Biochemist: The target is a Holliday junction resolvase from an unclassified Caudoviricetes virus.

Target sequence: MSTRSKSDEQEQYVANYLDGEVTPNSGAGHTKKGDVLVDKFYLVECKTKMQPTTQFTIKKEWLTKLQGQSLAMHRPYTALVFDFGKVGEEYAVIPLQDLKDYIEKLKGEL

Starting nanobody, numbered sequentially like the target: QVKLQQSGGGLVQPGGSLRLSCAASESVTSNTLMGWYRQAPGNQRELVATIFGETKTQYADSVKGRFTISRDNAKNTVYLQMNNLEPGDTAVYYCNLIIYHLDADDDEYWGQGTQVTVSS

The two are predicted to dock like this:
């Protein structure tokens, strides 16, 4: 499986799981402008590994680039979604502010 | 049709403060993005700050720690508190409102602009 093919598989899995869609015109080659759109509010970047791994390094530049794309696309929420090389076992990195807001919303439902 | 009426601005010395206001002509919901942009002569309009709903804020790196965006939904108004102003903050400031629609294109509105001048 090629690097491109595995990235496409993961992106489609994440889009389906979140009831979103893969971004149109992700660009020729390996340039990306966010990978998955969810509703009108979320921009999601997806990362995977070609082979199973026990660790994953998050680059700060991924988060700052994602924020810039989010602002340009008027999507106020972002997430970096990643796995350790097994599509279907994803985790999400979100701004701490968003986690705080989600916790407050859960408290309001109780 | 929503109209955005801006107020505030003016001339201030470096290190001073100003508060910009932007009032919407109609009630806006919590599912709106409001923001401030600025444009200096010869430059492109650039983002300064946004607020989505009541709490989701973002800031340009150049203004973090000095500027604060907030909103008062009872008054349909967004504010930009600008502290420790620098000559590089000199620009026309524009209020922006985006109203999201599930089944149609989003609506986008702009205020008329407010001049901020920071000079010694």
């Amino acid at each position: 499986m090629s690097t491109r093919s595995k990235s496409d598989e993961q992106e489609q899995y994440v889009a389906n799981y979140l009831d979103g869609e893969v971004t149109p015109n992700s660009g020729a080659g390996h340039t990306k402008k966010g990978d998955v759109l969810v509703d009108k509010f979320y921009l999601v970047e997806c990362k995977t590994k070609m082979q199973p791994t026990t660790q994953f390094t998050i680059k700060k530049e991924w988060l700052t680039k994602l924020q810039g794309q989010s602002l340009a696309m008027h999507r106020p929420y972002t997430a970096l979604v990643f796995d350790f090389g097994k599509v279907g076992e994803e985790y999400a990195v979100i701004p701490l502010q968003d986690l705080k807001d989600y916790i407050e919303k859960l408290k309001g439902e109780l | 049709q929503v109209k955005l009426q801006q107020s505030g601005g003016g001339l201030v010395q470096p290190g001073g403060s100003l508060r910009l206001s932007c009032a919407a002509s109609e009630s806006v919901t919590s599912n709106t993005l409001m923001g401030w942009y600025r444009q200096a002569p010869g430059n492109q309009r650039e983002l300064v700050a946004t607020i989505f709903g009541e709490t989701k804020t973002q800031y340009a790196d150049s203004v973090k720690g000095r500027f604060t965006i907030s909103r008062d939904n009872a008054k349909n108004t967004v504010y930009l508190q600008m502290n420790n102003l620098e000559p590089g903050d000199t620009a026309v400031y524009y209020c922006n409102l985006i109203i999201y629609h599930l089944d149609a294109d989003d609506d986008e509105y702009w205020g008329q602009g407010t001049q901020v001048t920071v000079s010694s």

Structural biologist: All structures and binding effects here are model predictions, not experimental findings.

Biochemist: The first mutant is L33I, in the binder's CDR1, where leucine rests against target H74. Is predicted binding increased, decreased or unchanged?

Structural biologist: Essentially unchanged, so leucine stays. Isoleucine also meets H74, and binder Y100 now touches that histidine's ring or backbone through packing. The two similarly sized hydrocarbons seem interchangeable here.

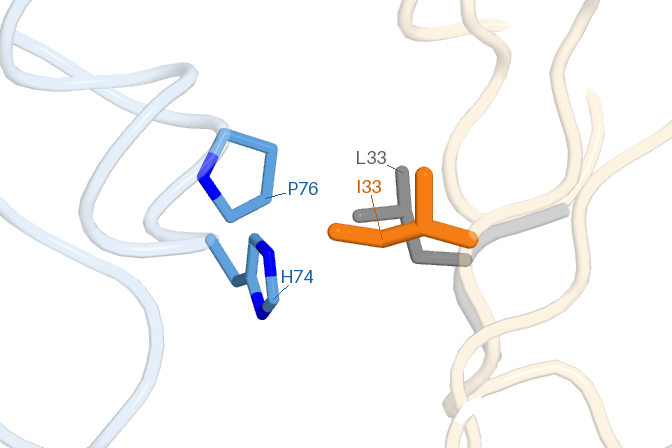
L33I beside target H74 and P76, with the old side chain gray, the new one orange and target residues blue. Throughout, dashed lines are the polar contacts of just the one model drawn; some don't hold up in repeat predictions, and the text doesn't count them.

Biochemist: In CDR2, binder Q58 lies against target L71 and hydrogen-bonds to the backbone of P76. How does Q58Y rate: helpful, harmful or neutral?

Structural biologist: Neutral in the prediction, and it is not kept. Tyrosine lies against target G68 and L71, and the binder shifts. It gains contacts with target Q67 and Q97 but loses some with L71, F41 and Y77, so the changes may cancel.

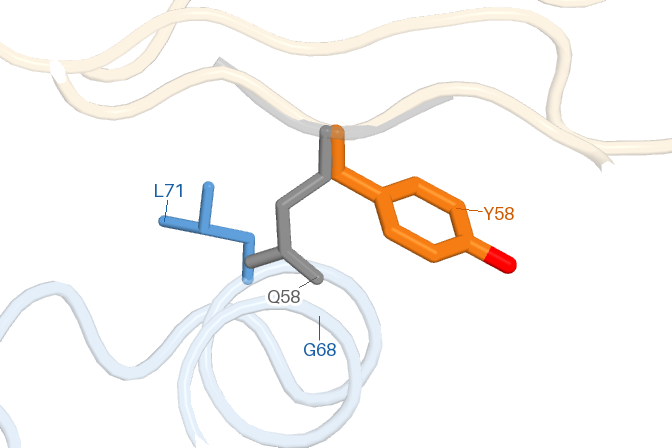
Q58Y with target G68 and L71, the old binder laid onto the new pose.

Biochemist: Binder F52, also in CDR2, nestles against target F41, P76 and Y77. Is F52Y likely to hurt the interaction?

Structural biologist: Yes, it likely does. No reliable pose emerges, so there are no new contacts to read. The added hydroxyl may be hard to accommodate in this largely nonpolar patch.

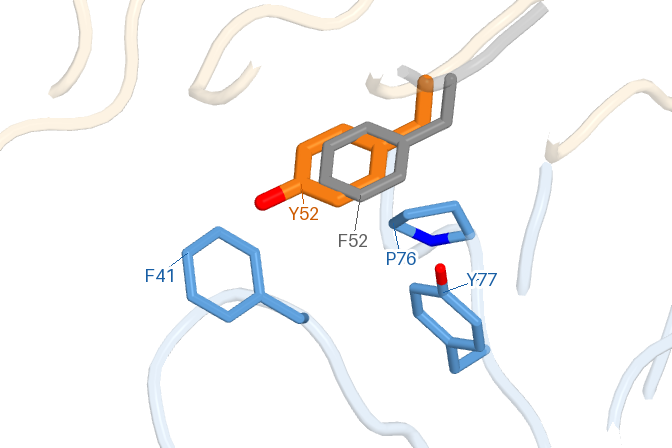
F52Y with target F41, P76 and Y77.

Biochemist: Binder K56 in CDR2 runs along target P76, Y77 and D98, forming a salt bridge with the aspartate. Which way does K56N move predicted binding?

Structural biologist: Sharply down, and the binder cannot be placed with confidence. Asparagine is short and neutral, so it probably sacrifices both the charge pairing and the packing of lysine's long chain.

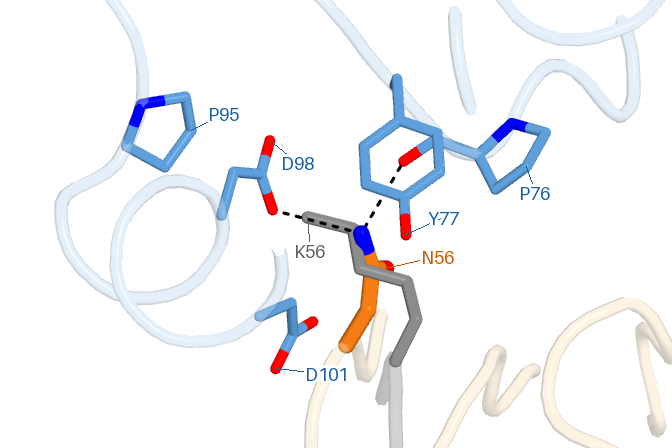
K56N with target P76, Y77 and D98.

Biochemist: Back at binder F52, whose ring meets target F41, P76 and Y77, how does F52S rate?

Structural biologist: It is predicted to hurt badly, again without a trustworthy pose. Serine presumably leaves the patch uncovered. Together with the tyrosine result, that suggests a need for a large, wholly nonpolar side chain.

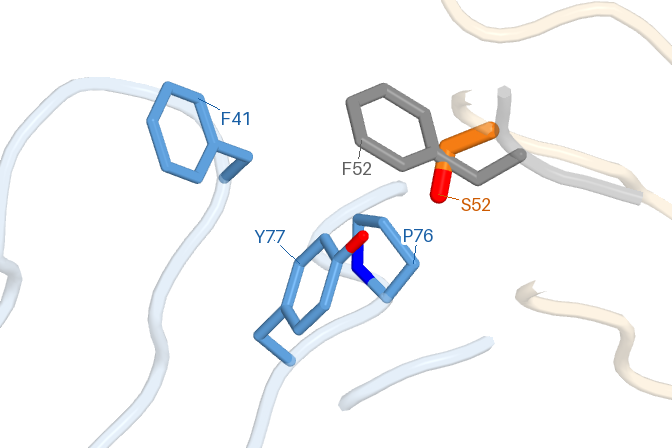
F52S with target F41, P76 and Y77.

Biochemist: Is Q58F likely to hurt, given the binder glutamine's contact with target L71 and its hydrogen bond to the P76 backbone?

Structural biologist: No, it should actually help, and this mutant becomes the running best. Phenylalanine lies against Q67 and L71 on a target helix. Nonpolar packing apparently outweighs the lost hydrogen bond. Tyrosine gave no such gain, perhaps because its hydroxyl favors a shifted pose.

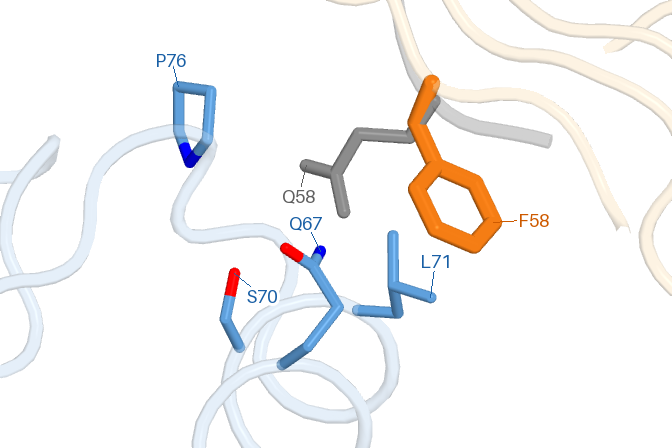
Q58F with target Q67, L71 and P76.

Biochemist: In CDR3, binder I98 leans on target H74, while E108 only grazes it. What do I98N and E108S together do to predicted binding?

Structural biologist: They decrease it greatly, leaving no dependable pose. Putting a small polar group where isoleucine covers the histidine is a plausible cause, but the two replacements cannot be separated.

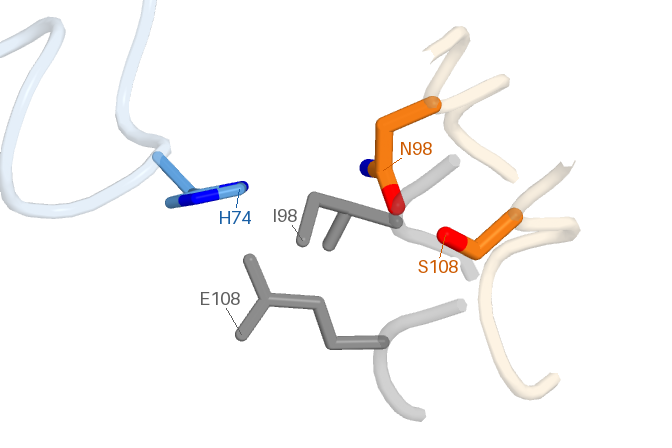
I98N and E108S with target H74.

Biochemist: With binder L33 still against target H74, does L33S help, hurt or do neither?

Structural biologist: It hurts predicted binding. Serine makes no lasting contact with the target, and binder Y100 loses its packing against target K40. Since isoleucine is tolerated, nonpolar bulk seems to matter here.

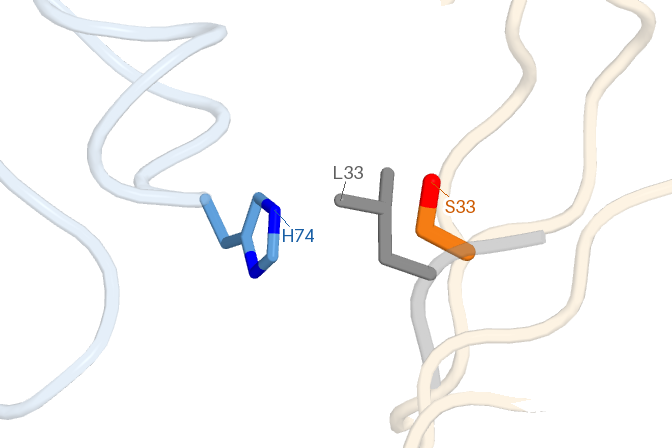
L33S with target H74.

Biochemist: Is K56Y likely to weaken the interaction? The binder's lysine has its salt bridge to target D98 and its contacts with P76 and Y77.

Structural biologist: Yes, severely, according to the prediction, which settles on no convincing pose. Tyrosine offers plenty of surface, but a rigid, uncharged ring probably cannot stand in for a flexible chain with a positive tip.

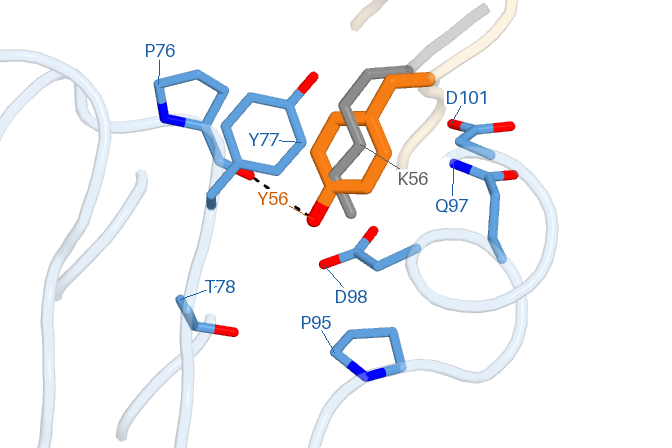
K56Y with target P76, Y77 and D98.

Biochemist: Now K56V comes with T57Y. Binder K56 pairs with target D98 and lies along P76 and Y77, while its neighbor T57 hydrogen-bonds to target Q97. Is predicted binding higher, lower or the same?

Structural biologist: Much lower, with the binder's placement uncertain. Valine cannot form the salt bridge, which fits the other losses at 56, though the bulky tyrosine at 57 could also contribute.

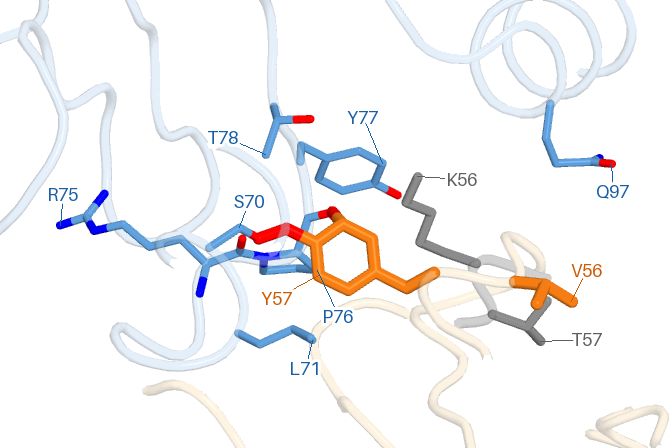
K56V and T57Y with target P76, Y77 and Q97.

Biochemist: How would you rate L33M with L102Y? Binder L33 touches target H74, and L102 in CDR3 just brushes target D39 and K40.

Structural biologist: The pair is predicted to help and becomes the running best. Methionine sits against target P76, while binder Y100 gains packing with H74. The new tyrosine lies against D39 and K40 and hydrogen-bonds to D39. Fuller coverage of both target loops may explain the gain, but neither replacement can take the credit alone.

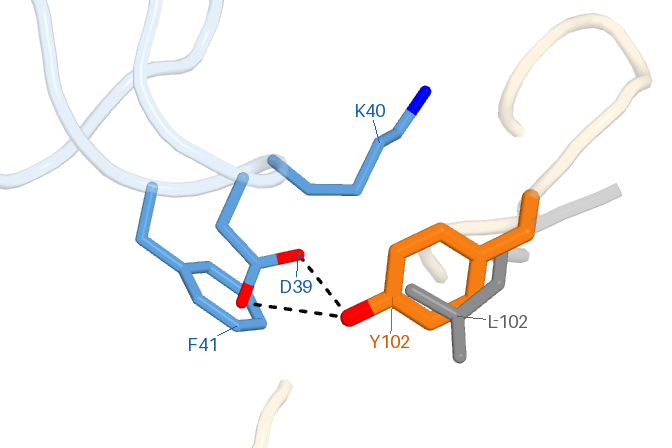
L102Y, one of the two replacements, with target D39, K40 and F41.

Biochemist: Binder T57 now has both a backbone and a side-chain hydrogen bond to target Q97. Is T57S likely to do harm?

Structural biologist: Yes, predicted binding falls. Serine retains both bonds, so the contacts do not explain it. Threonine's extra methyl might help hold the local backbone in shape.

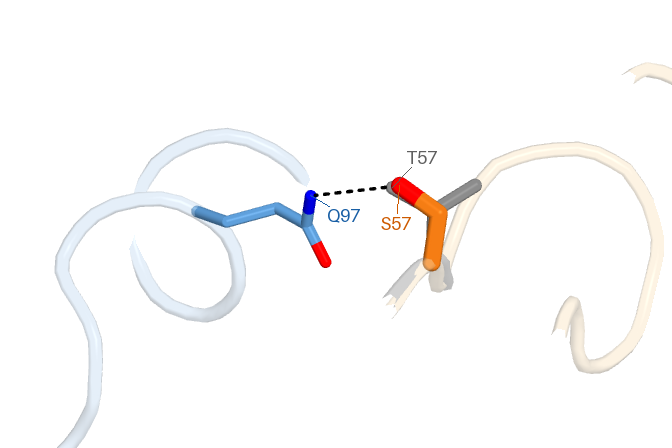
T57S with target Q97.

Biochemist: Binder F58 covers target Q67 and L71. Does F58V increase predicted binding, decrease it or leave it unchanged?

Structural biologist: It leaves it about the same, so phenylalanine stays. Valine reaches only Q67, and binder T55 loses a backbone hydrogen bond to target Q97. Nonpolar character may matter more at 58 than an aromatic ring does.

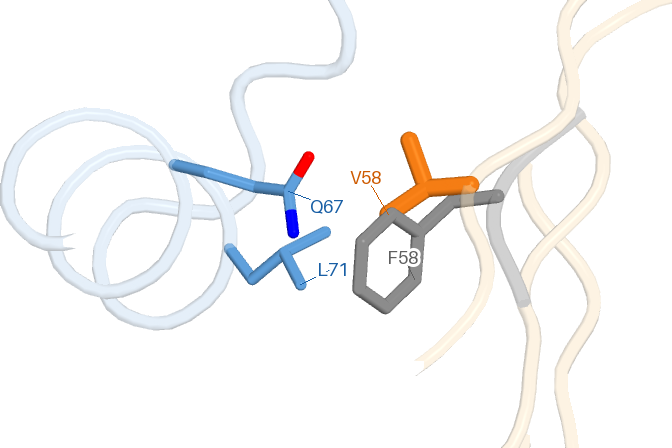
F58V with target Q67 and L71.

Biochemist: Binder K56 meets target P76, Y77 and D98, and Y102 meets target D39 and K40. What is the rating for K56H with Y102R?

Structural biologist: Harmful, in the prediction. Histidine touches target Y77 and Q97, but offers D98 a hydrogen bond in place of the salt bridge. Arginine forms a salt bridge with target D39 yet lacks tyrosine's packing, and binder T55 loses its backbone bond to Q97. Either replacement could be responsible, although the loss fits a preference for lysine at 56.

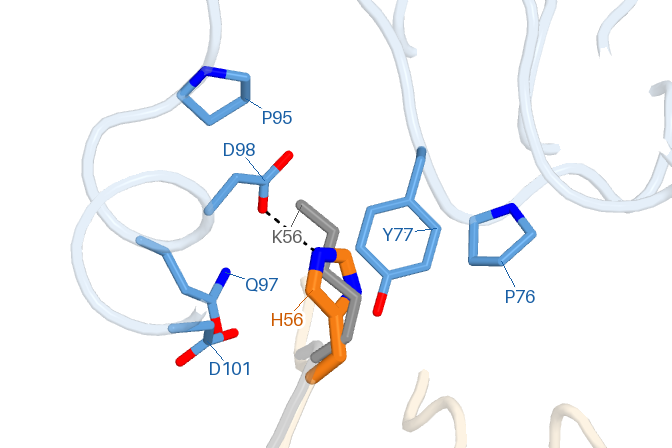
K56H, one of the two replacements, with target Y77, Q97 and D98.

Biochemist: In CDR2, binder T50 scarcely reaches target L71, while F58 rests on Q67 and L71. Are T50S and F58R together likely to hurt?

Structural biologist: Yes, they likely hurt a great deal. Serine has no stable target contact, and arginine hydrogen-bonds to target Q67 and S70 instead of covering L71. Binder A104 gains a backbone bond to target K40, while T55 loses its own to Q97. Valine also gives up L71 at little cost, so the charge at 58 may be the problem, but T50S could share the blame.

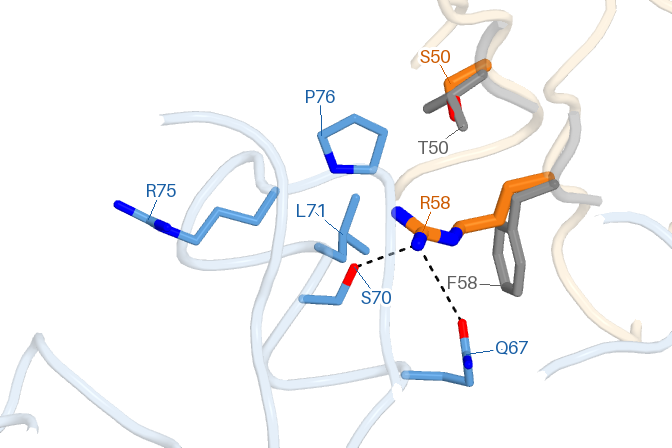
T50S and F58R with target Q67, S70 and L71.

Biochemist: Binder I98 sits against target H74. How do you classify the effect of I98Y on predicted binding?

Structural biologist: Increased, making this mutant the running best. Tyrosine also meets H74, and its flat ring may cover the histidine more fully, though it finds no new partner. Binder T55 again loses its backbone bond to target Q97, which suggests that bond is dispensable.

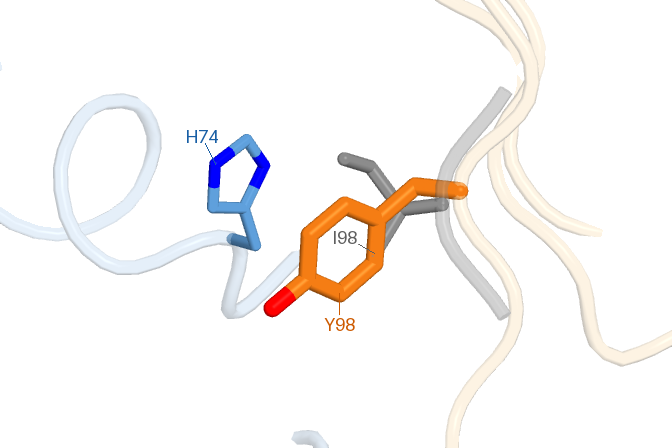
I98Y with target H74.

Biochemist: Which design is best overall?

Structural biologist: That mutant, carrying L33M, Q58F, I98Y and L102Y. It is predicted to bind far better than the starting nanobody, although confidence in the modelled interface is only moderate.

Final sequence: QVKLQQSGGGLVQPGGSLRLSCAASESVTSNTMMGWYRQAPGNQRELVATIFGETKTFYADSVKGRFTISRDNAKNTVYLQMNNLEPGDTAVYYCNLYIYHYDADDDEYWGQGTQVTVSS

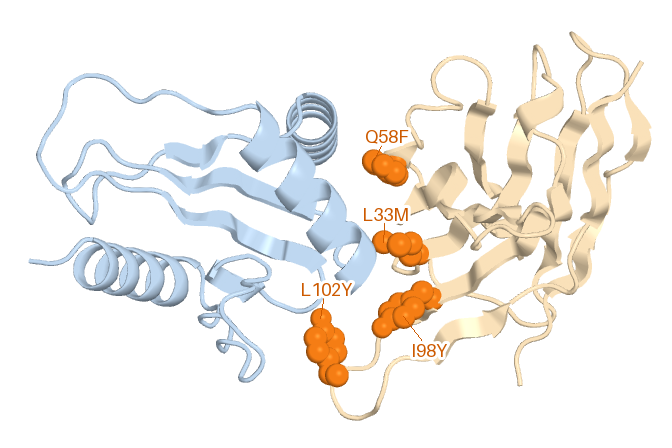
The whole final complex, with the target pale blue, the binder pale orange and the side chains that differ from the start as orange spheres.

Biochemist: What does this target want from a binder?

Structural biologist: The predictions favor nonpolar coverage with a few well-placed polar partners. In CDR2, they favor phenylalanine at 52 against target F41, P76 and Y77, and lysine at 56 to reach target D98. Threonine suits 57 beside target Q97. Position 58 prefers a nonpolar side chain facing the helix that bears Q67 and L71, with phenylalanine and valine doing about equally well.

Near target H74 and P76, they favor nonpolar bulk at binder 33 and tyrosine at 98. Tyrosine at 102 appears to suit target D39 and K40, though its benefit is seen only alongside M33.

Other modelled contacts are never varied, so their importance is untested. Binder L47 meets target L71, T55 bonds to target D101, Y100 spans target K40, F41 and H74, and the H101 backbone and D106 both engage target K40.

The predictions argue against replacing binder K56, adding a hydroxyl to F52, or putting serine at 33, 52 or 57. Less certainly, since each comes with a second replacement, they disfavor asparagine at 98 and arginine at 58 or 102.